# Side-chain edits in a minibinder against profilin

A threonine, within reach of several polar binder side chains, projects from a helix of profilin from the red algal class Bangiophyceae. That helix and the neighbouring β-sheet formed the site for a 75-residue minibinder.

Target sequence: MSWQVYVDQQLLGSGKVKEAAICSLEGNIWARSAGFEASTEELKKLVATFQHTQDAAQNGLFLGNKKYFFLRSTEDTVYGKWGEDGFVAMQTNICLIVAIFTKPVSAAECATAVGRIVDYLKSAGY

Starting binder sequence: MYENILEMIEDVKKDLKRLDKVQIEDIAEAERQGETSAAMARLATATASNKSNKARQIIFRDFLWRYAAELKAQQ

The predicted pose of the binder on its target:
């Protein structure tokens, strides 16, 4: 199954994700929805927050030049909020999955959709 | 901000209840498929993912409560 199929069918098809991307841990996009916007630099900074949260906590996180309020939950999960929109990002050993949600979809619902993919990838050795 | 965090906590509580219902439905689906080796393998994967998602949501809920308390104390 290609990375683009995960984005299109598993993430967008869930109805719990507005935009999404899967990228390397260096921030290089492997697949994305048509409306997803983020630079390699923004994605690399997001990956860095899984290890060091201080900059994100002070300055927020940017995706597509939007500044999200940062919420760190676990070693593999970061949340962010910007108005009615938010994101969930989850990391595996090889990649980052980022999903944008908007009302009425909650962060929790979005995280469940992303988590299913992350858990599958991890079980397959990724 | 404080009220938004409380709303997020309620959303997490709802999702935890939904995940319990999903697990029940996953078990029932495996039974309808005749509990074949393939059906039980799919059930095992779904069960592990459900448990992982619940764990993530519990940690997030607890973090949100701590964060809400910090915001309240800053008043």
């Amino acid at each position: 199954m290609s990375w683009q199929v995960y984005v299109d069918q598993q993430l967008l098809g869930s109805g719990k994700v507005k935009e999404a991307a899967i990228c390397s841990l260096e921030g290089n996009i492997w697949a994305r929805s048509a409306g997803f916007e983020a630079s390699t630099e923004e994605l690399k900074k997001l990956v860095a927050t899984f290890q060091h949260t201080q900059d994100a906590a002070q300055n927020g996180l940017f995706l597509g030049n939007k500044k999200y309020f940062f919420l760190r939950s676990t070693e593999d999960t970061v949340y962010g909020k910007w108005g009615e929109d938010g994101f969930v990002a989850m990391q595996t050993n090889i990649c980052l999955i980022v999903a944008i949600f908007t009302k009425p979809v909650s962060a929790a619902e979005c995280a469940t959709a992303v988590g299913r993919i992350v858990d599958y990838l991890k079980s397959a050795g990724y | 901000m404080y009220e938004n965090i409380l709303e997020m906590i309620e959303d997490v509580k709802k999702d935890l209840k939904r995940l319990d219902k999903v697990q029940i439905e996953d078990i029932a689906e495996a039974e309808r498929q005749g509990e074949t080796s393939a059906a039980m393998a799919r059930l095992a994967t779904a069960t592990a993912s459900n448990k992982s998602n619940k764990a993530r949501q519990i940690i997030f809920r607890d973090f949100l409560w701590r964060y809400a308390a910090e915001l309240k104390a800053q008043q």

All structures and binding outcomes here were computed, and none was measured.

In the starting model, both binder helices reached the target helix around T112 and a nonpolar patch on the sheet comprising F69, L71 and Y79. Each round made one edit to the current lead, the best design so far, and compared the variant with it.

## Round 1: S52→R

Binder S52, in helix 2, hydrogen-bonded to target D119. Its replacement by arginine was predicted to be neutral, and the starting design remained the current lead. R52 lay against D119 and formed a salt bridge, whose benefit may have been offset by the cost of desolvating and ordering a long, charged side chain.

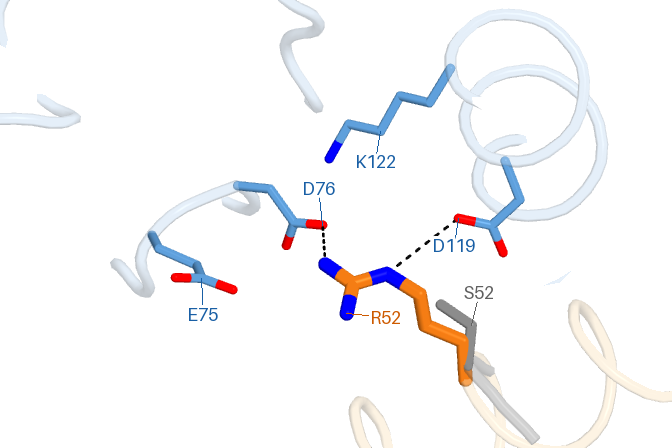
S52→R near target D76, D119 and K122, with the old side chain gray, the new one orange and target residues blue. Dashes in these pictures mark polar contacts in a single prediction; only those that persist from model to model count as bonds in the text.

## Round 2: M1→F

Phenylalanine replaced the binder's N-terminal methionine, a loop residue resting on target F69. The variant underperformed in silico and was set aside. It could not be placed reliably on the target, so no contacts explained the loss, although a rigid ring may fit less readily than flexible methionine.

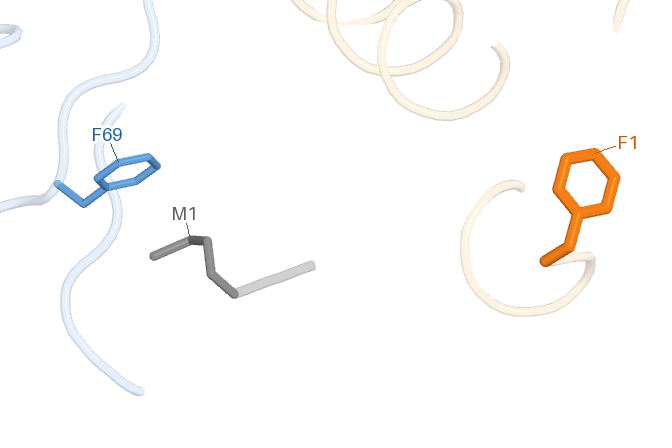
M1→F, laid onto the current lead's pose, beside target F69.

## Round 3: S49→L

S49, in binder helix 2, only grazed target G115, R116 and D119. Leucine here was expected to reduce affinity and was not kept. No dependable binding geometry emerged. One possibility is that the gap beside the target helix was too narrow or too polar for leucine.

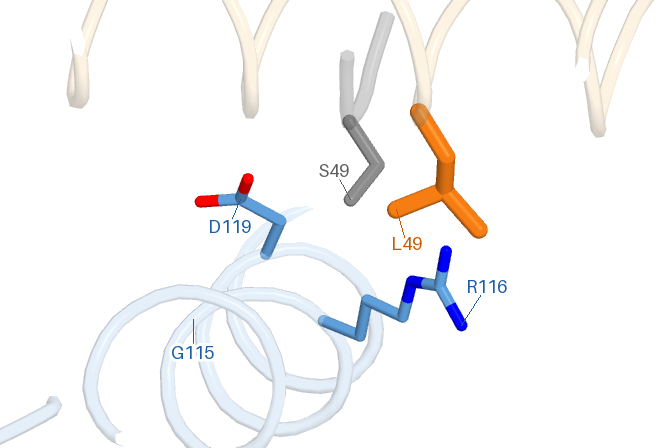
S49→L with target G115, R116 and D119.

## Round 4: D15→E

This edit added a methylene group to D15 of binder helix 1, which touched target A108 and hydrogen-bonded to T112. The variant was predicted to bind far more tightly and became the current lead.

E15 preserved those interactions and also packed against target E109, despite their like charges. Elsewhere, binder Q57 gained a hydrogen bond to target T112, and binder F60 reached target L71. The longer side chain probably let the carboxylate engage T112 while the rest of the binder settled into a better position.

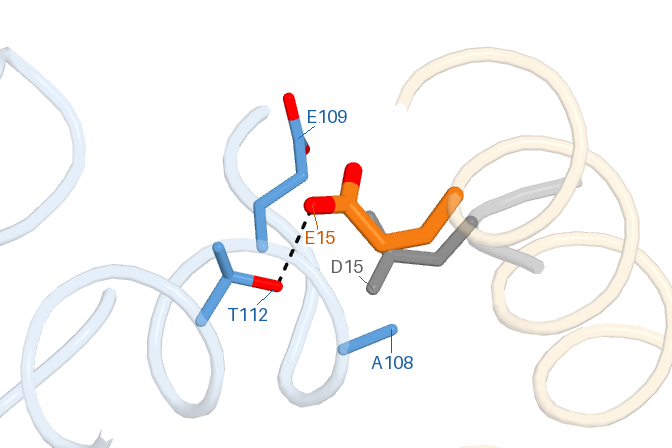
D15→E with target A108, E109 and T112.

## Round 5: Y67→V

Late in binder helix 2, Y67 leaned on target L71. Changing it to valine was predicted to be deleterious, so tyrosine stayed. V67 made no persistent contact with the target, suggesting that a short, β-branched side chain could not span the distance to the sheet.

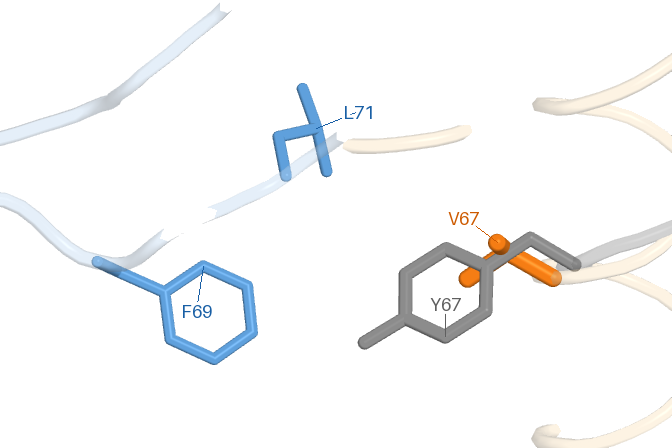
Y67→V with target F69 and L71.

## Round 6: N53→V

Valine was substituted for N53, which sat in binder helix 2 against target T112. Predicted binding hardly changed, and the current lead stood. V53 touched target T112 and R116, while binder V12 met target A108 and binder S49 hydrogen-bonded to R116. These additions apparently contributed little, or only balanced the loss of the amide.

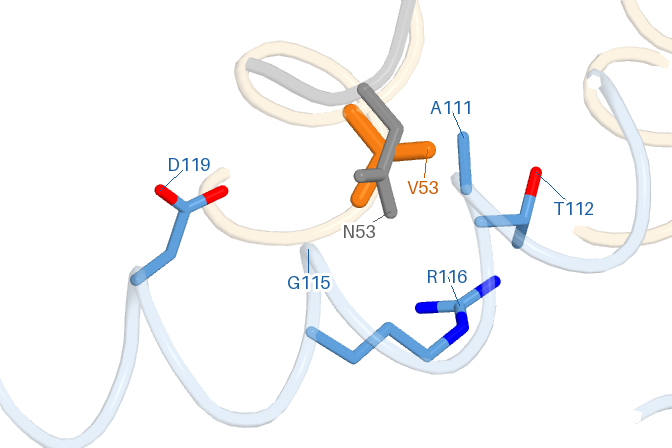
N53→V with target T112, G115 and R116.

## Round 7: F60→E

F60, in binder helix 2, packed against target L71 and Y79. With glutamate in its place, the design underperformed badly in silico and was discarded.

E60 still touched Y79 and formed a salt bridge with target R72, but it lost L71. The hydrogen bond from binder Q57 to target T112 also disappeared, as did a close approach between the positive charges of binder R66 and target R72. Better charge pairing was presumably poor compensation for removing an aromatic ring from a nonpolar surface.

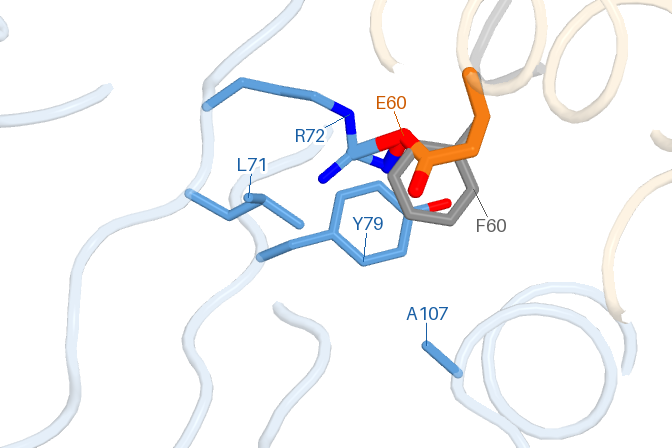
F60→E with target L71, R72 and Y79.

## Round 8: I5→L

I5 of binder helix 1, in marginal contact with target L71, was exchanged for its isomer leucine. The edit was expected to leave affinity about the same and was not adopted. L5 likewise only brushed L71, which probably made the position of the branch unimportant.

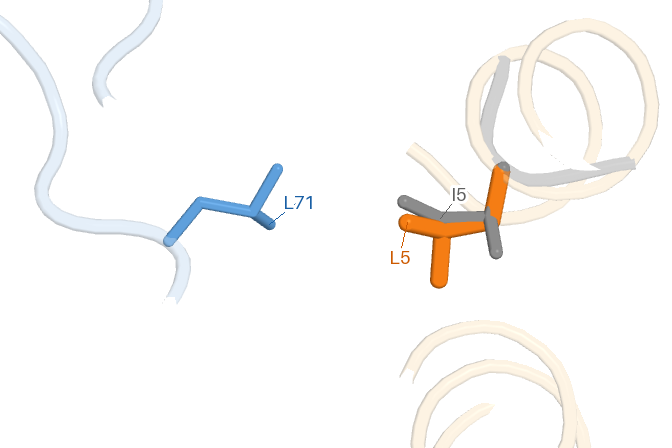
I5→L beside target L71.

## Round 9: Q57→L

Leucine replaced Q57 in binder helix 2. The glutamine had rested on target A108 and hydrogen-bonded both to its backbone and to T112. This variant outperformed the current lead in silico and succeeded it, carrying E15 along.

L57 gave up the hydrogen bonds but still covered A108. Nearby, binder N53 gained a hydrogen bond to the backbone of target T112 and a contact with G115. A nonpolar partner plausibly suited the alanine methyl group, since burying leucine avoids the cost of stripping water from an amide.

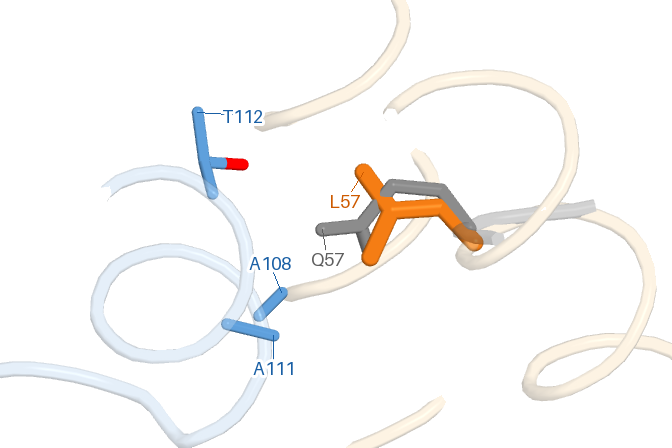
Q57→L with target A108, A111 and T112.

## Round 10: S52→H

Binder S52, still hydrogen-bonded to target D119, was changed to histidine. The predicted effect was neutral, and serine was retained. H52 kept the bond and packed against D119, while binder S49 also bonded to D119 and binder E15 packed against target T112. Serine, arginine and histidine all offered the aspartate a polar partner, which may explain their similar performance.

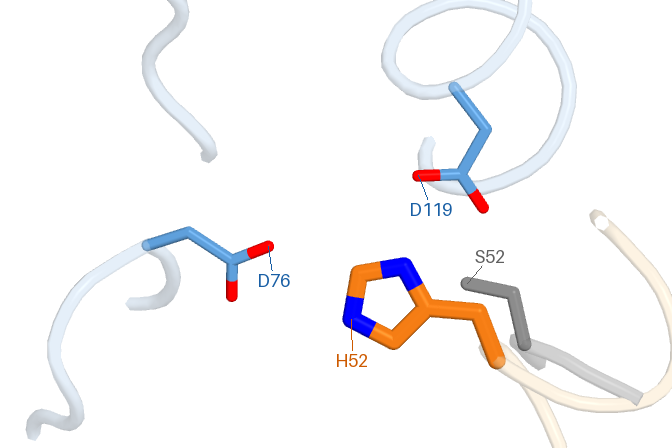
S52→H with target D76 and D119.

## Round 11: N53→Y

Tyrosine was introduced at binder N53, which lay against target T112 and G115 and bonded to the T112 backbone. The variant was predicted to bind far more weakly and was dropped.

The binder adopted a different pose, with Y53 touching target L25 and I94 and hydrogen-bonding to their backbones. The large ring probably could not fit against the target helix, so these new contacts were more likely a sign of displacement than a gain.

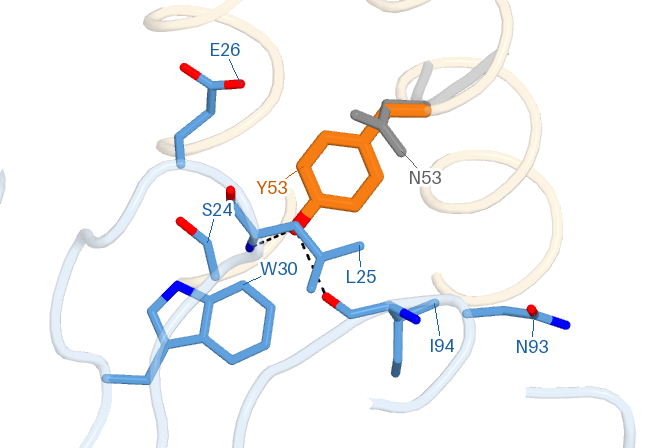
N53→Y near target L25 and I94, with the earlier binder laid onto the variant's pose.

## Round 12: E15→F

In binder helix 1, E15 contacted target A108 and the like-charged E109 and hydrogen-bonded to T112. Phenylalanine at this position was expected to reduce affinity sharply, so glutamate stayed.

F15 touched the same residues but could not form the hydrogen bond. Although binder R18 gained a salt bridge to target E109, binder M8 lost target K81, and binder N53 lost its backbone bond and its contact with target G115. A polar anchor of suitable length seemed to help seat the whole interface.

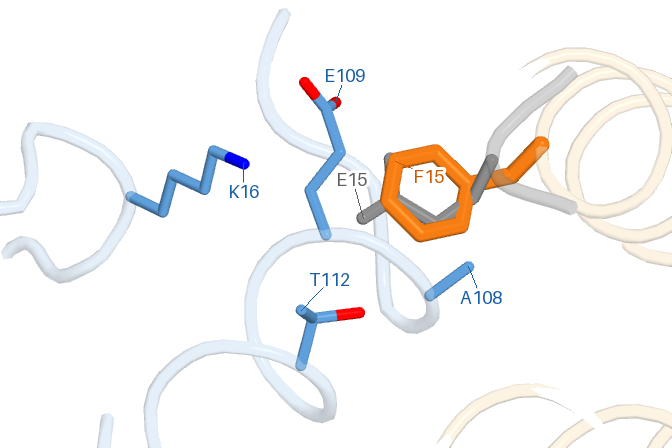
E15→F with target A108, E109 and T112.

## Round 13: E15→R

Arginine reversed the charge of binder E15, the hydrogen-bond partner of target T112 and neighbour of E109. The edit was predicted to be strongly deleterious and was rejected. Pairing with E109 might have seemed attractive, but modelling gave no trustworthy pose to inspect. Arginine was perhaps too long, and it could not stand in for glutamate as a hydrogen-bond acceptor.

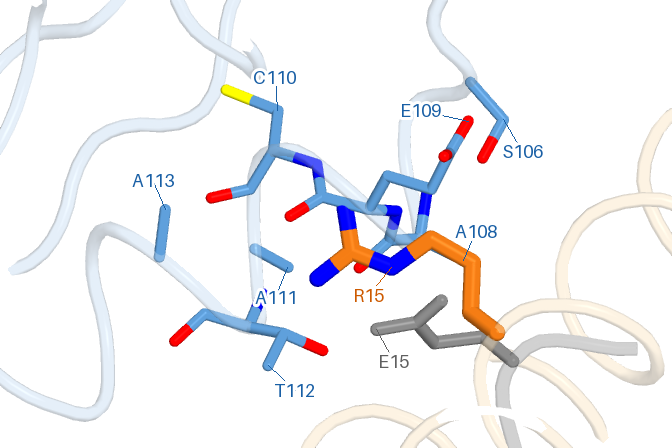
E15→R, laid onto the current lead's pose, near target A108, E109 and T112.

## Round 14: R18→E

Glutamate reversed the charge of R18 in binder helix 1, which only skimmed target T112 in the current lead. The designs performed comparably in silico, and arginine remained. E18 had no stable target contact, while binder M1 picked up target K81. Position 18 appeared too peripheral for its charge to matter much.

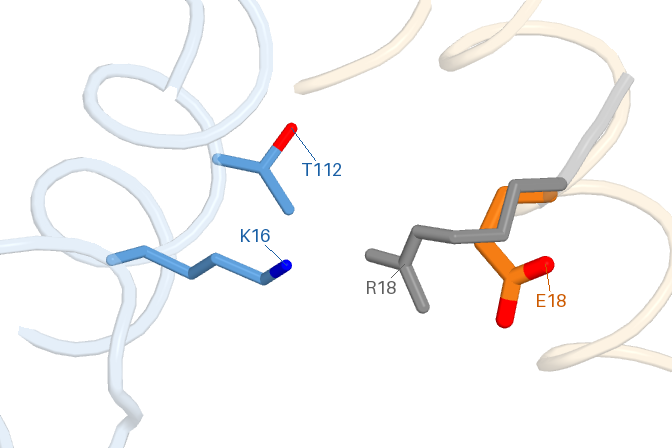
R18→E with target K16 and T112.

## Round 15: Y67→F

This edit removed the hydroxyl from binder Y67, whose side chain rested on target L71. It was predicted to be neutral and was not carried forward. F67 contacted target F69 as well as L71. Taken with the valine result, this suggested that the ring's size and reach mattered and the hydroxyl was dispensable.

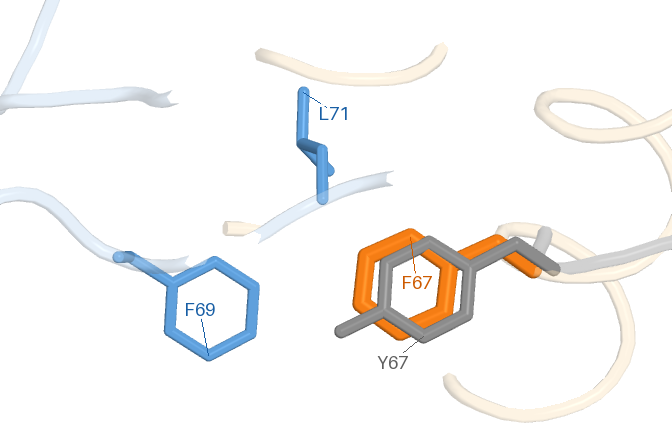
Y67→F with target F69 and L71.

## Round 16: D11→Y

D11 of binder helix 1 abutted S106, in the loop just before the target helix. A tyrosine there was predicted to weaken binding greatly, leaving the current lead in place. The variant's placement was too uncertain to reveal a cause, but crowding by the ring and loss of the carboxylate were both plausible.

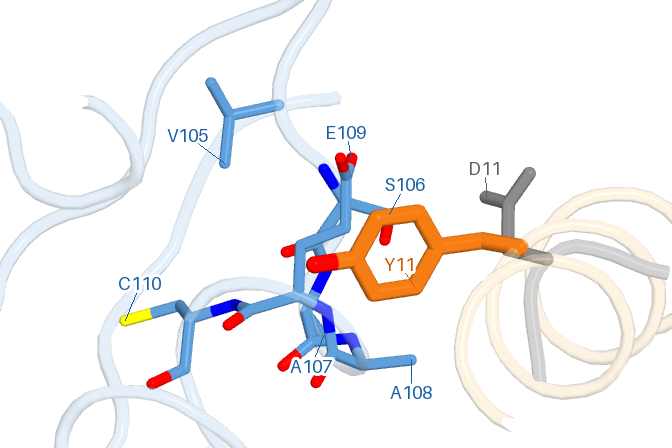
D11→Y, laid onto the current lead's pose, near target S106, A107 and A108.

## Round 17: N53→L

Leucine took the place of binder N53, which touched target G115 and T112 and bonded to the latter's backbone. Expected affinity was essentially unchanged, so asparagine was kept. L53 lacked the hydrogen bond but packed against target T112, G115 and R116. Broader packing may have repaid the loss without the crowding inferred for tyrosine.

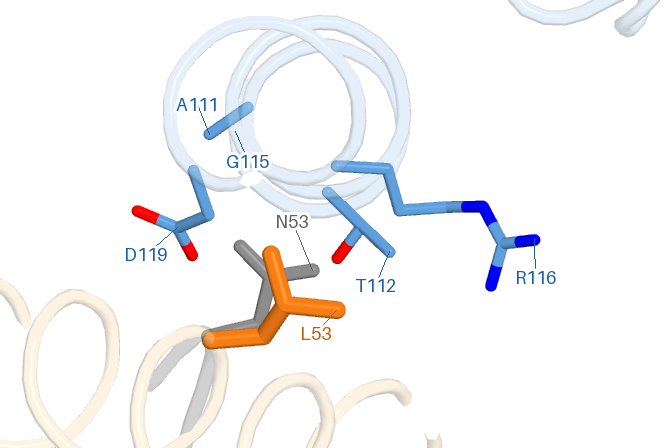
N53→L with target T112, G115 and R116.

## Round 18: R56→P

R56, in binder helix 2, formed salt bridges with target D76 and D119, touched M90 and lay near the like-charged K122. Its proline variant underperformed severely in silico and was not retained. No credible complex was obtained. Proline removes the charge and tends to break a helix, and this edit could not separate those possible causes.

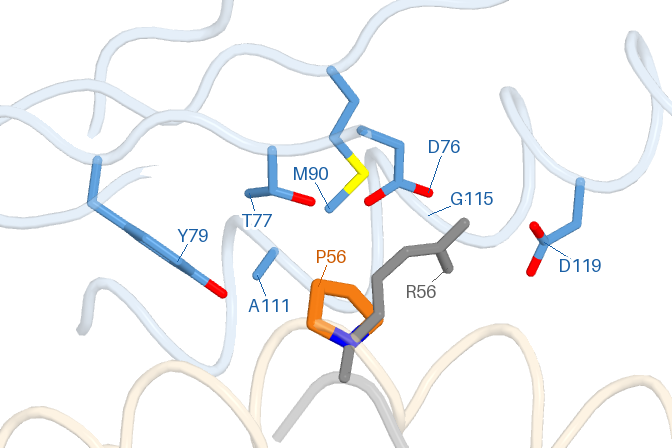
R56→P, laid onto the current lead's pose, near target D76, M90 and D119.

## The resulting design and the target's preferences

The best design of the series combined D15→E and Q57→L. Its interface was modelled with confidence, and it was predicted to bind far more tightly than the starting design.

Final binder sequence: MYENILEMIEDVKKELKRLDKVQIEDIAEAERQGETSAAMARLATATASNKSNKARLIIFRDFLWRYAAELKAQQ

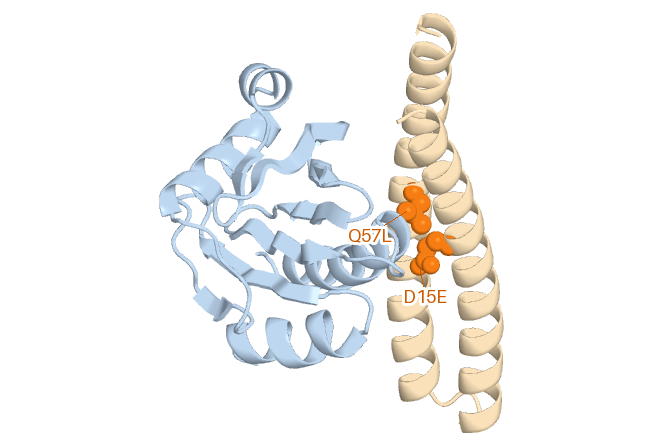
The whole final complex, with the target pale blue, the binder pale orange and the edited side chains E15 and L57 as orange spheres.

Along the target helix, the predictions favored glutamate at binder position 15, reaching target T112, and leucine at 57, covering target A108. Aspartate, phenylalanine and arginine all did much worse than glutamate at 15. Position 53 accepted a modestly sized side chain, whether asparagine, valine or leucine.

Over the sheet, they favored aromatic rings at binder positions 60 and 67, against the patch around target L71. Between sheet and helix, they supported keeping binder R56 beside target D76 and D119, although only proline was tested against it. Binder positions 5, 18 and 52 were indifferent to the edits tried.

The predictions argued against tyrosine at binder positions 11 and 53, leucine at 49, phenylalanine at 1, an acid at 60, valine at 67 and proline at 56. Overall, they favored side chains sized to the available space and nonpolar cover for nonpolar surfaces over the simple addition of salt bridges.